Designing a minibinder against a DUF4162 domain-containing protein

The starting design is a 91-residue minibinder that lays its strands and loops against a DUF4162 domain-containing protein from Bacteroidia. All structures and effects on binding described here are computed predictions, not laboratory measurements.

Target sequence: MDEANLCDRIALIQDGAFMKIDTPENIVAAYDQELWAVKSDDMSKLLKDLRANQEVRSCFAFGDTHHITVGKITPLALEAYLKEKGHSDMSIIPIKAGIEDCFMELSEAS

Starting binder: GEVELKPPPDFYIVKINERVIEKGKLRVIVYELYKDKDGDNFLARIMVVVDKDGKILGVRVSPYSSKEYKISAKVENNEVVITVEKIDKNQ

Modelled complex:
């Protein structure tokens, strides 16, 4: 069984009121947060530095980028913060959530 | 249902997220693999899907583009076996 196919069957649980099994397109369409893909010259340090910034609400590694959600910080301000931390070759790009992003934003059930 | 992960010696696993989905039928557990004990030198994100009886249904590895290590994982005897291979930069 392919792990990606199992993730496609993830149901959204919101405040315990509903459990829904849906297509990946419908689950992704319910995702309502702005998501950024972030890269730098040092991806391991980047993960730590992003998680240390209080304006970064979530940060998860996703292949060759990190996917973050933010509070009120702008891309320019985030770039300045990362430059101060010693990062170069930075990229901060708004992206659409995939099914794994939707899972990462669900609250822990146990 | 505890999940057993078998990284090589001197690599460290941290559980960072866990979800119960499909009305309690599935657990999705997310781990991070590090080279260093203090959370330095991140290597991979590992997602494991487990049924209600503790059977591992699948594992997915999402490494960043490391120039030093190739990380893979598979399920053997209901355990997640993690393989870390150092990439040879001199061909």
């Amino acid at each position: 069984m392919d792990e990606a196919n199992l993730c496609d069957r993830i149901a959204l649980i919101q405040d315990g009121a509903f459990m829904k099994i849906d297509t990946p397109e419908n689950i992704v369409a319910a995702y309502d947060q702005e998501l950024w893909a972030v890269k730098s010259d040092d991806m391991s340090k980047l993960l730590k530095d992003l998680r240390a910034n209080q304006e970064v609400r979530s940060c998860f590694a996703f292949g060759d980028t990190h996917h973050i959600t933010v509070g009120k910080i702008t891309p320019l301000a985030l770039e300045a913060y990362l430059k101060e931390k010693g990062h170069s070759d930075m990229s901060i790009i708004p992206i659409k959530a995939g099914i794994e992003d939707c899972f990462m934003e669900l609250s822990e059930a146990s | 249902g505890e999940v057993e992960l078998k990284p090589p010696p001197d690599f460290y696993i941290v559980k960072i997220n866990e979800r119960v989905i499909e009305k309690g039928k599935l657990r999705v557990i997310v781990y991070e693999l590090y080279k260093d004990k203090d959370g330095d030198n991140f290597l991979a994100r590992i997602m494991v899907v487990v049924d209600k009886d503790g059977k591992i249904l699948g594992v997915r590895v999402s490494p960043y583009s490391s120039k030093e290590y190739k990380i893979s994982a598979k399920v053997e005897n209901n355990e997640v076996v993690i393989t870390v291979e150092k990439i040879d930069k001199n061909q």

Binder R45 reaches both the target strand F60–F62 and the helix bearing E100 and M104, a helix that binder V30, M47 and R60 also touch. Binder F42 rests against target S44, L47 and A61, while binder E32 and D40 pair with target R51 and K48. Each step changes the best binder so far, called the incumbent.

Step 1. Q: What does V20T/E32D/F42L do? V20 has no steady partner, E32 forms a salt bridge with target R51, and loop residue F42 touches target S44, L47 and A61. A: The variant ranks worse and is dropped. Its placement is uncertain. Shorter side chains at 32 and 42 may reach their partners poorly, but no single change can be blamed.

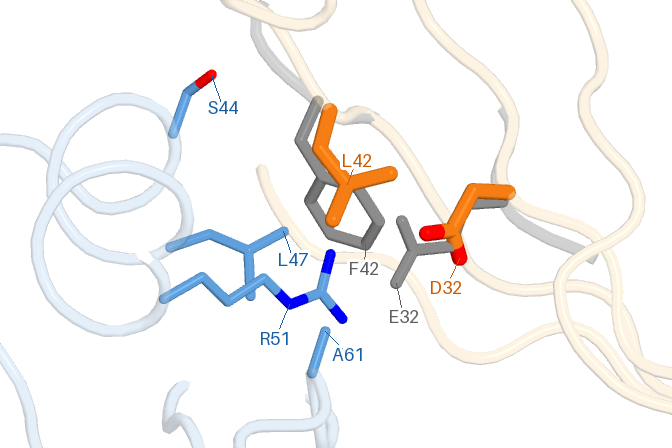
F42L and E32D overlaid near target S44, L47, R51 and A61, with old side chains gray, new ones orange and target residues blue. The close-ups each come from a single predicted structure, whose polar contacts are dashed; only those that persist from model to model count as bonds in the text.

Step 2. Q: How does E22G/G39Q fare? Both positions lie in loops, E22 against target I21 and G39 without a lasting contact. A: A large predicted gain makes this the incumbent. G22 and Q39 only graze target I21 and K48, respectively, but the binder shifts. Its own I21 meets target F103, its R45 packs against target A61, and its N41 loses a backbone hydrogen bond to target S44. The new seating may explain the gain, and either change could cause it.

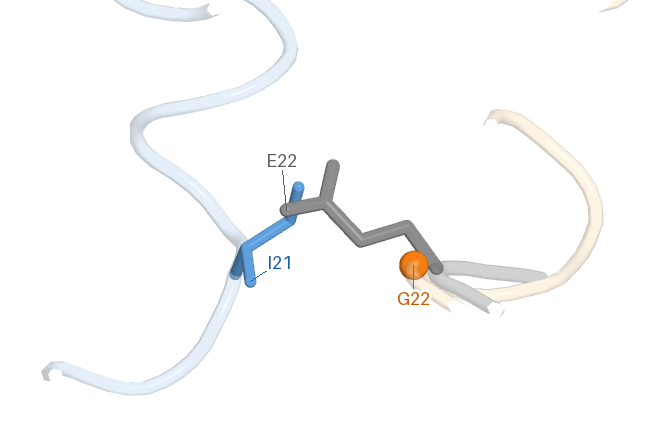
E22G beside target I21, with the old binder laid onto the new pose.

Step 3. Q: What follows from L57F, at a strand 4 position with no steady target contact? A: The prediction hardly moves, so L57 stays. F57 touches target L6, R9, I10 and I13, and its backbone hydrogen-bonds to that arginine. Extra contacts alone evidently need not improve a design.

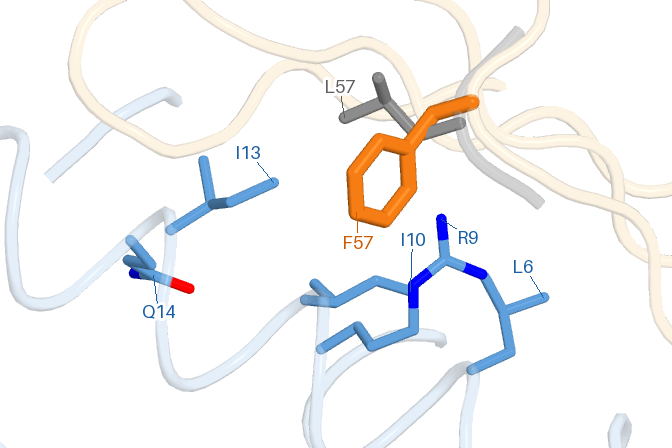
L57F among target L6, R9, I10 and I13.

Step 4. Q: What about D40N/R45G? Loop residue D40 pairs with target K48. R45, on strand 3, forms a salt bridge with target E100, hydrogen-bonds to the backbone of target A61, and leans on target A61, F62 and M104. A: This is expected to be a much weaker binder and is set aside. No reliable pose emerges. Both changes remove a charge partner, and glycine may also loosen the strand, but their shares cannot be separated.

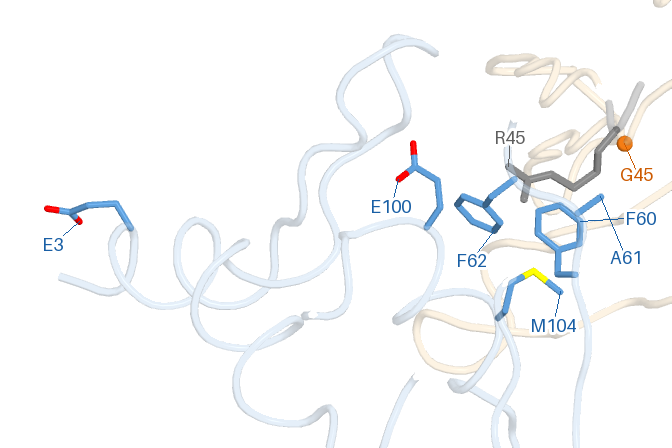
R45G near target A61, F62, E100 and M104.

Step 5. Q: How does S62L affect things, where the strand 4 serine just brushes target A61, F62 and G63? A: It comes out far behind in the prediction, and S62 remains. The binder cannot be placed with confidence. Leucine is probably too bulky so near the target backbone.

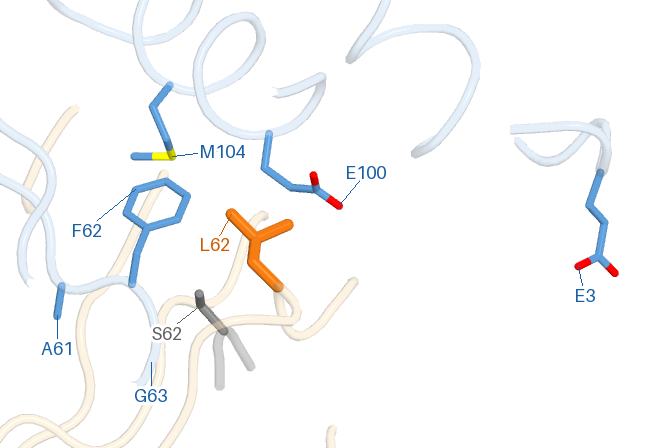
S62L beside target A61, F62 and G63.

Step 6. Q: What happens with P7V/G58I/V84I? Loop residue P7 and V84 on strand 6 lack steady contacts, while G58 on strand 4 skims target L6. A: The variant ranks better and becomes the incumbent. I58 packs against target I13, and binder Y64 picks up target D64, while V7 and I84 remain unengaged. Isoleucine suits both a strand and a nonpolar patch, making G58I a plausible contributor, though it is not tested alone.

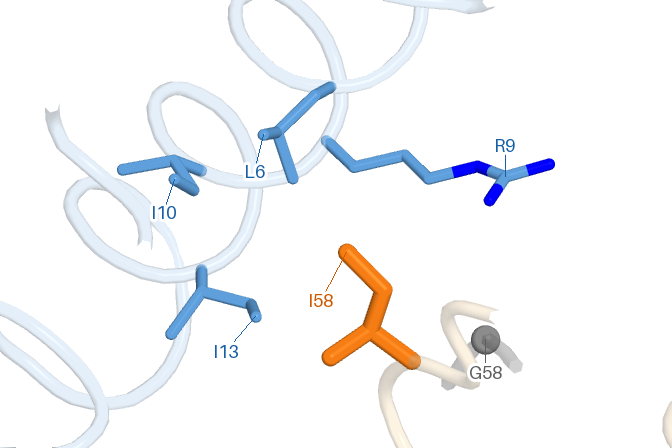
G58I near target L6, R9, I10 and I13.

Step 7. Q: V30, on strand 2, lies against target F60 and M104, so what does V30T do? A: The two designs rank about level, and valine is retained. Threonine keeps both contacts, suggesting that its similar branched shape is enough despite the polar hydroxyl.

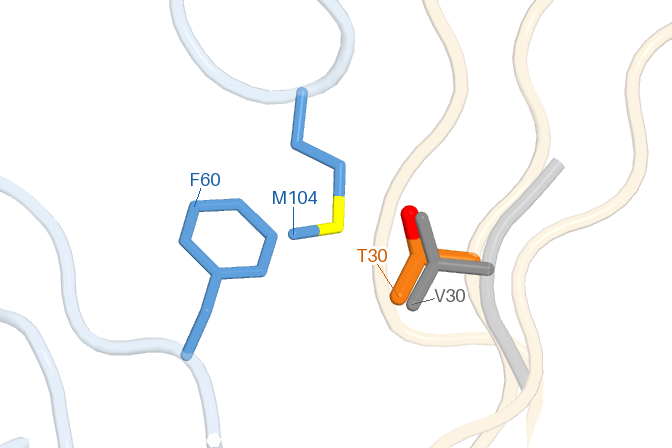
V30T with target F60 and M104.

Step 8. Q: What comes of R45N, replacing the arginine that touches target A61, F62, E100 and M104? A: The predicted loss is large, and the incumbent stands. No dependable pose is found, but this change isolates position 45. Asparagine likely lacks both the reach to span those residues and the charge to pair with target E100.

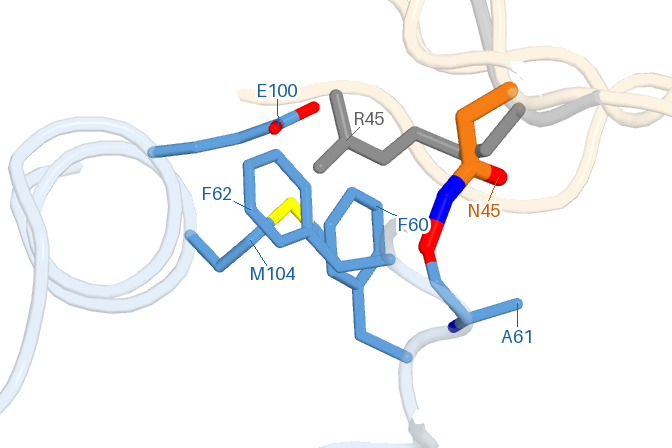
R45N near target F60, A61, F62, E100 and M104.

Step 9. Q: How does M47T fare, given that this strand 3 methionine rests on target E100, F103 and M104? A: It ranks far worse, so M47 stays. The new contacts are uncertain. A short, polar threonine probably cannot cover the helix surface that a long, flexible methionine fits.

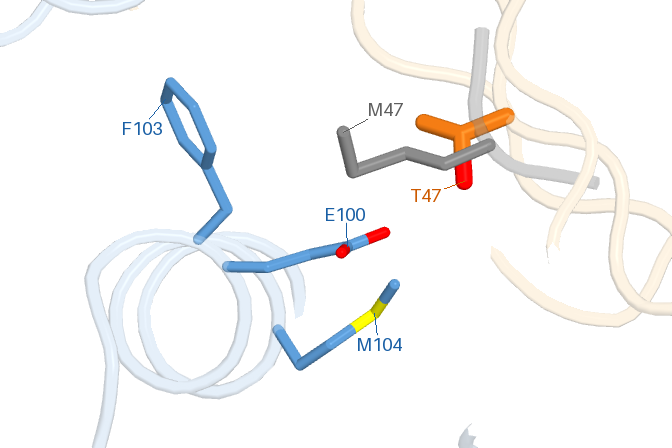
M47T beside target E100, F103 and M104.

Step 10. Q: What is the effect of L26F/F42I/R60L? L26 on strand 2 touches target F18, and F42 meets target S44, L47 and A61. R60 on strand 4 now lies against target L6, near the like charge of target R9. A: The combination falls far behind in the prediction and is discarded. It has no trustworthy pose. Altered packing may outweigh any relief of charge repulsion, but the responsible change is unknown.

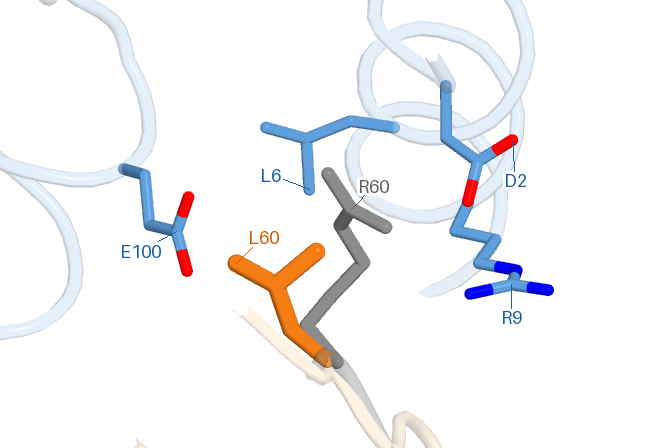
R60L overlaid near target D2, L6, R9 and E100.

Step 11. Q: What does R45H/M47S bring? Both old residues touch target E100 and M104, with R45 also reaching target A61 and F62, and M47 target F103. A: A much weaker binder is expected, and neither change is kept. Its position on the target is unresolved. As steps 8 and 9 suggest, shorter side chains seem to serve both sites poorly.

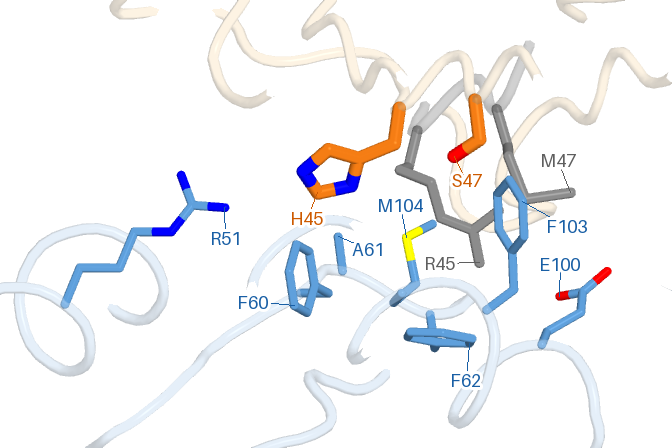
R45H and M47S near target A61, F62, E100, F103 and M104.

Step 12. Q: Where does I58F lead, with the isoleucine currently against target I13? A: There is no clear predicted difference, so I58 remains. The ring contacts target F103 instead, while binder R60 leaves target L6 and R9 for E100. One nonpolar contact may simply substitute for another.

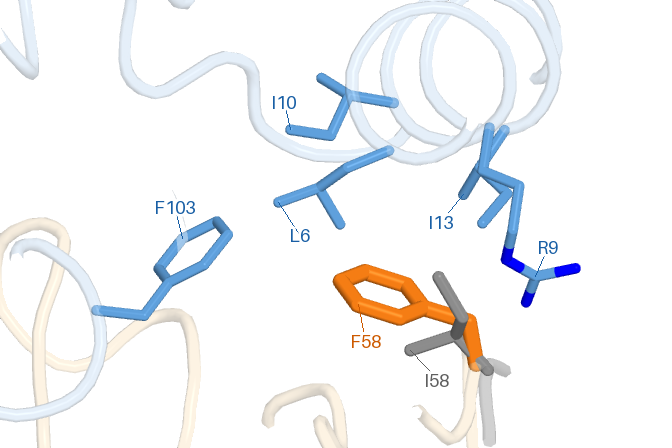
I58F among target L6, I10, I13 and F103.

Step 13. Q: What about V59M, on strand 4, where valine has no steady target partner? A: It comes out ahead in the prediction and takes over as the incumbent. M59 has no steady partner either, but binder I58 gains target F103, and binder R60 meets target E100 and escapes the like charge of target R9. The effect may be indirect, though a similar R60 shift brings no gain in step 12, so the contacts do not fully explain it.

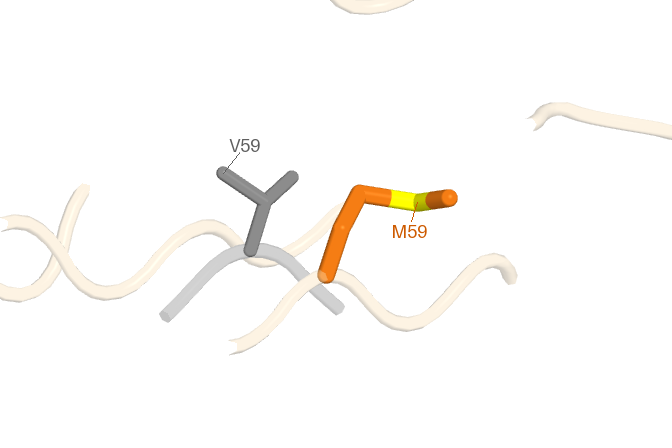
V59M, with no target residue close enough to draw.

Step 14. Q: S62 now hydrogen-bonds to the backbone of target G63, so how does S62F compare? A: The result is a large predicted loss, and serine is kept. No convincing pose appears. Phenylalanine has no hydroxyl to offer and, like leucine, probably crowds this spot.

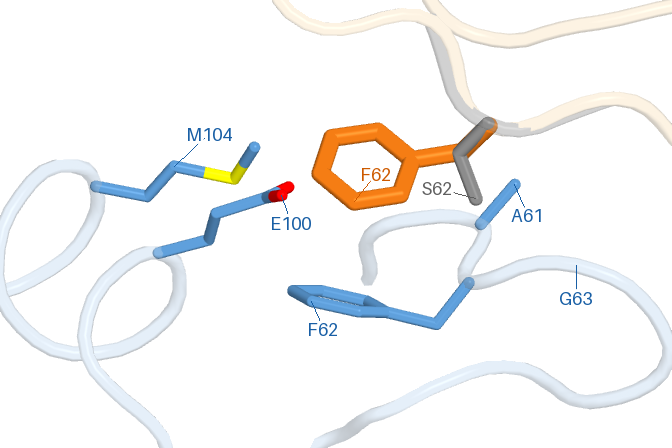
S62F overlaid near target A61, F62 and G63.

Step 15. Q: What does V28I do on strand 2, where valine touches target F103? A: It ranks about the same and is not adopted. I28 adds target L106 and S107, and binder N17 and R19 also engage that serine. However, binder R19 loses its hydrogen bond to target M104, and binder I21 and R45 lose packing against target F103 and A61, respectively. These trades may cancel.

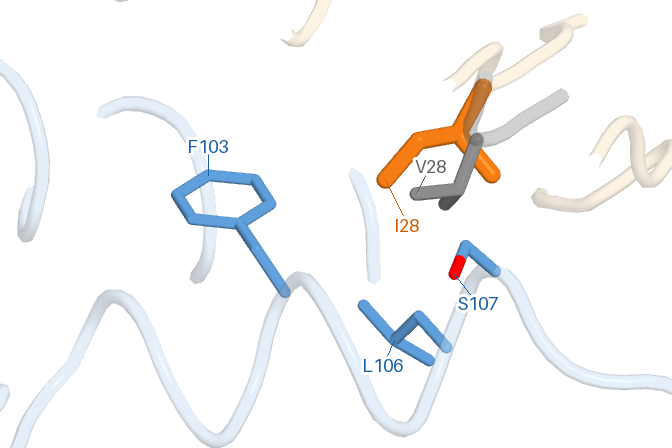
V28I beside target F103, L106 and S107.

Step 16. Q: How does L26I/R45G turn out? L26 now only grazes target I13, while R45 still engages target A61, F62, E100 and M104. A: The pair ranks far worse, leaving the incumbent in place. Its binding arrangement is uncertain. Given step 8, losing arginine is the likely cause, although L26I may contribute.

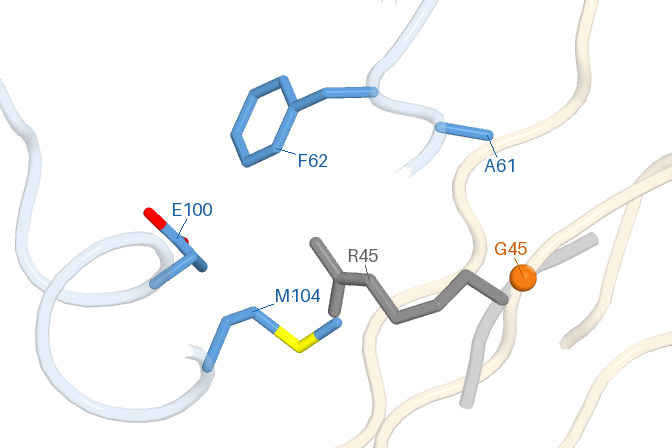
R45G with target A61, F62, E100 and M104.

The best design overall comes from step 13 and carries P7V/E22G/G39Q/G58I/V59M/V84I. It ranks far better than the start and has a confidently predicted interface.

Final binder: GEVELKVPPDFYIVKINERVIGKGKLRVIVYELYKDKDQDNFLARIMVVVDKDGKILIMRVSPYSSKEYKISAKVENNEVVITIEKIDKNQ

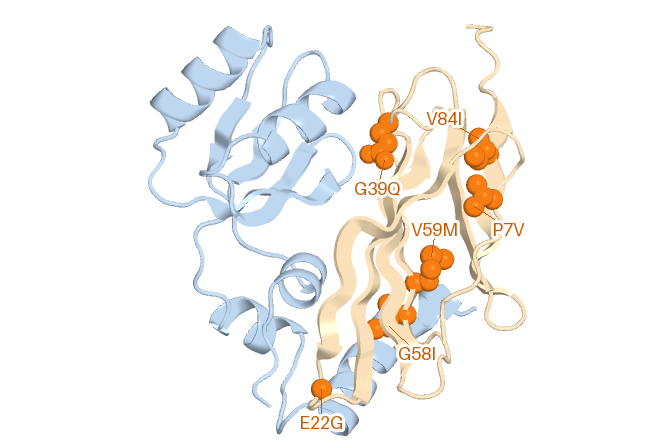
The whole final complex, with the target pale blue, the binder pale orange and side chains that differ from the start as orange spheres.

For this target, the predictions favor a binder with arginine at 45, linking target E100 to the A61 backbone, and a long nonpolar methionine at 47 against target F103 and M104. They also favor a small serine at 62 beside target G63. Around this core, binder F42 meets target L47, binder E32 and D40 complement target R51 and K48, and binder R60 pairs with target E100, though none of these is tested alone.

Binder position 58 accepts isoleucine or phenylalanine, while 28 and 30 tolerate similar branched side chains. G22 with Q39, and M59, are favored despite little direct side-chain contact. The predictions argue against shortening 45 or 47 and against adding bulk at 62.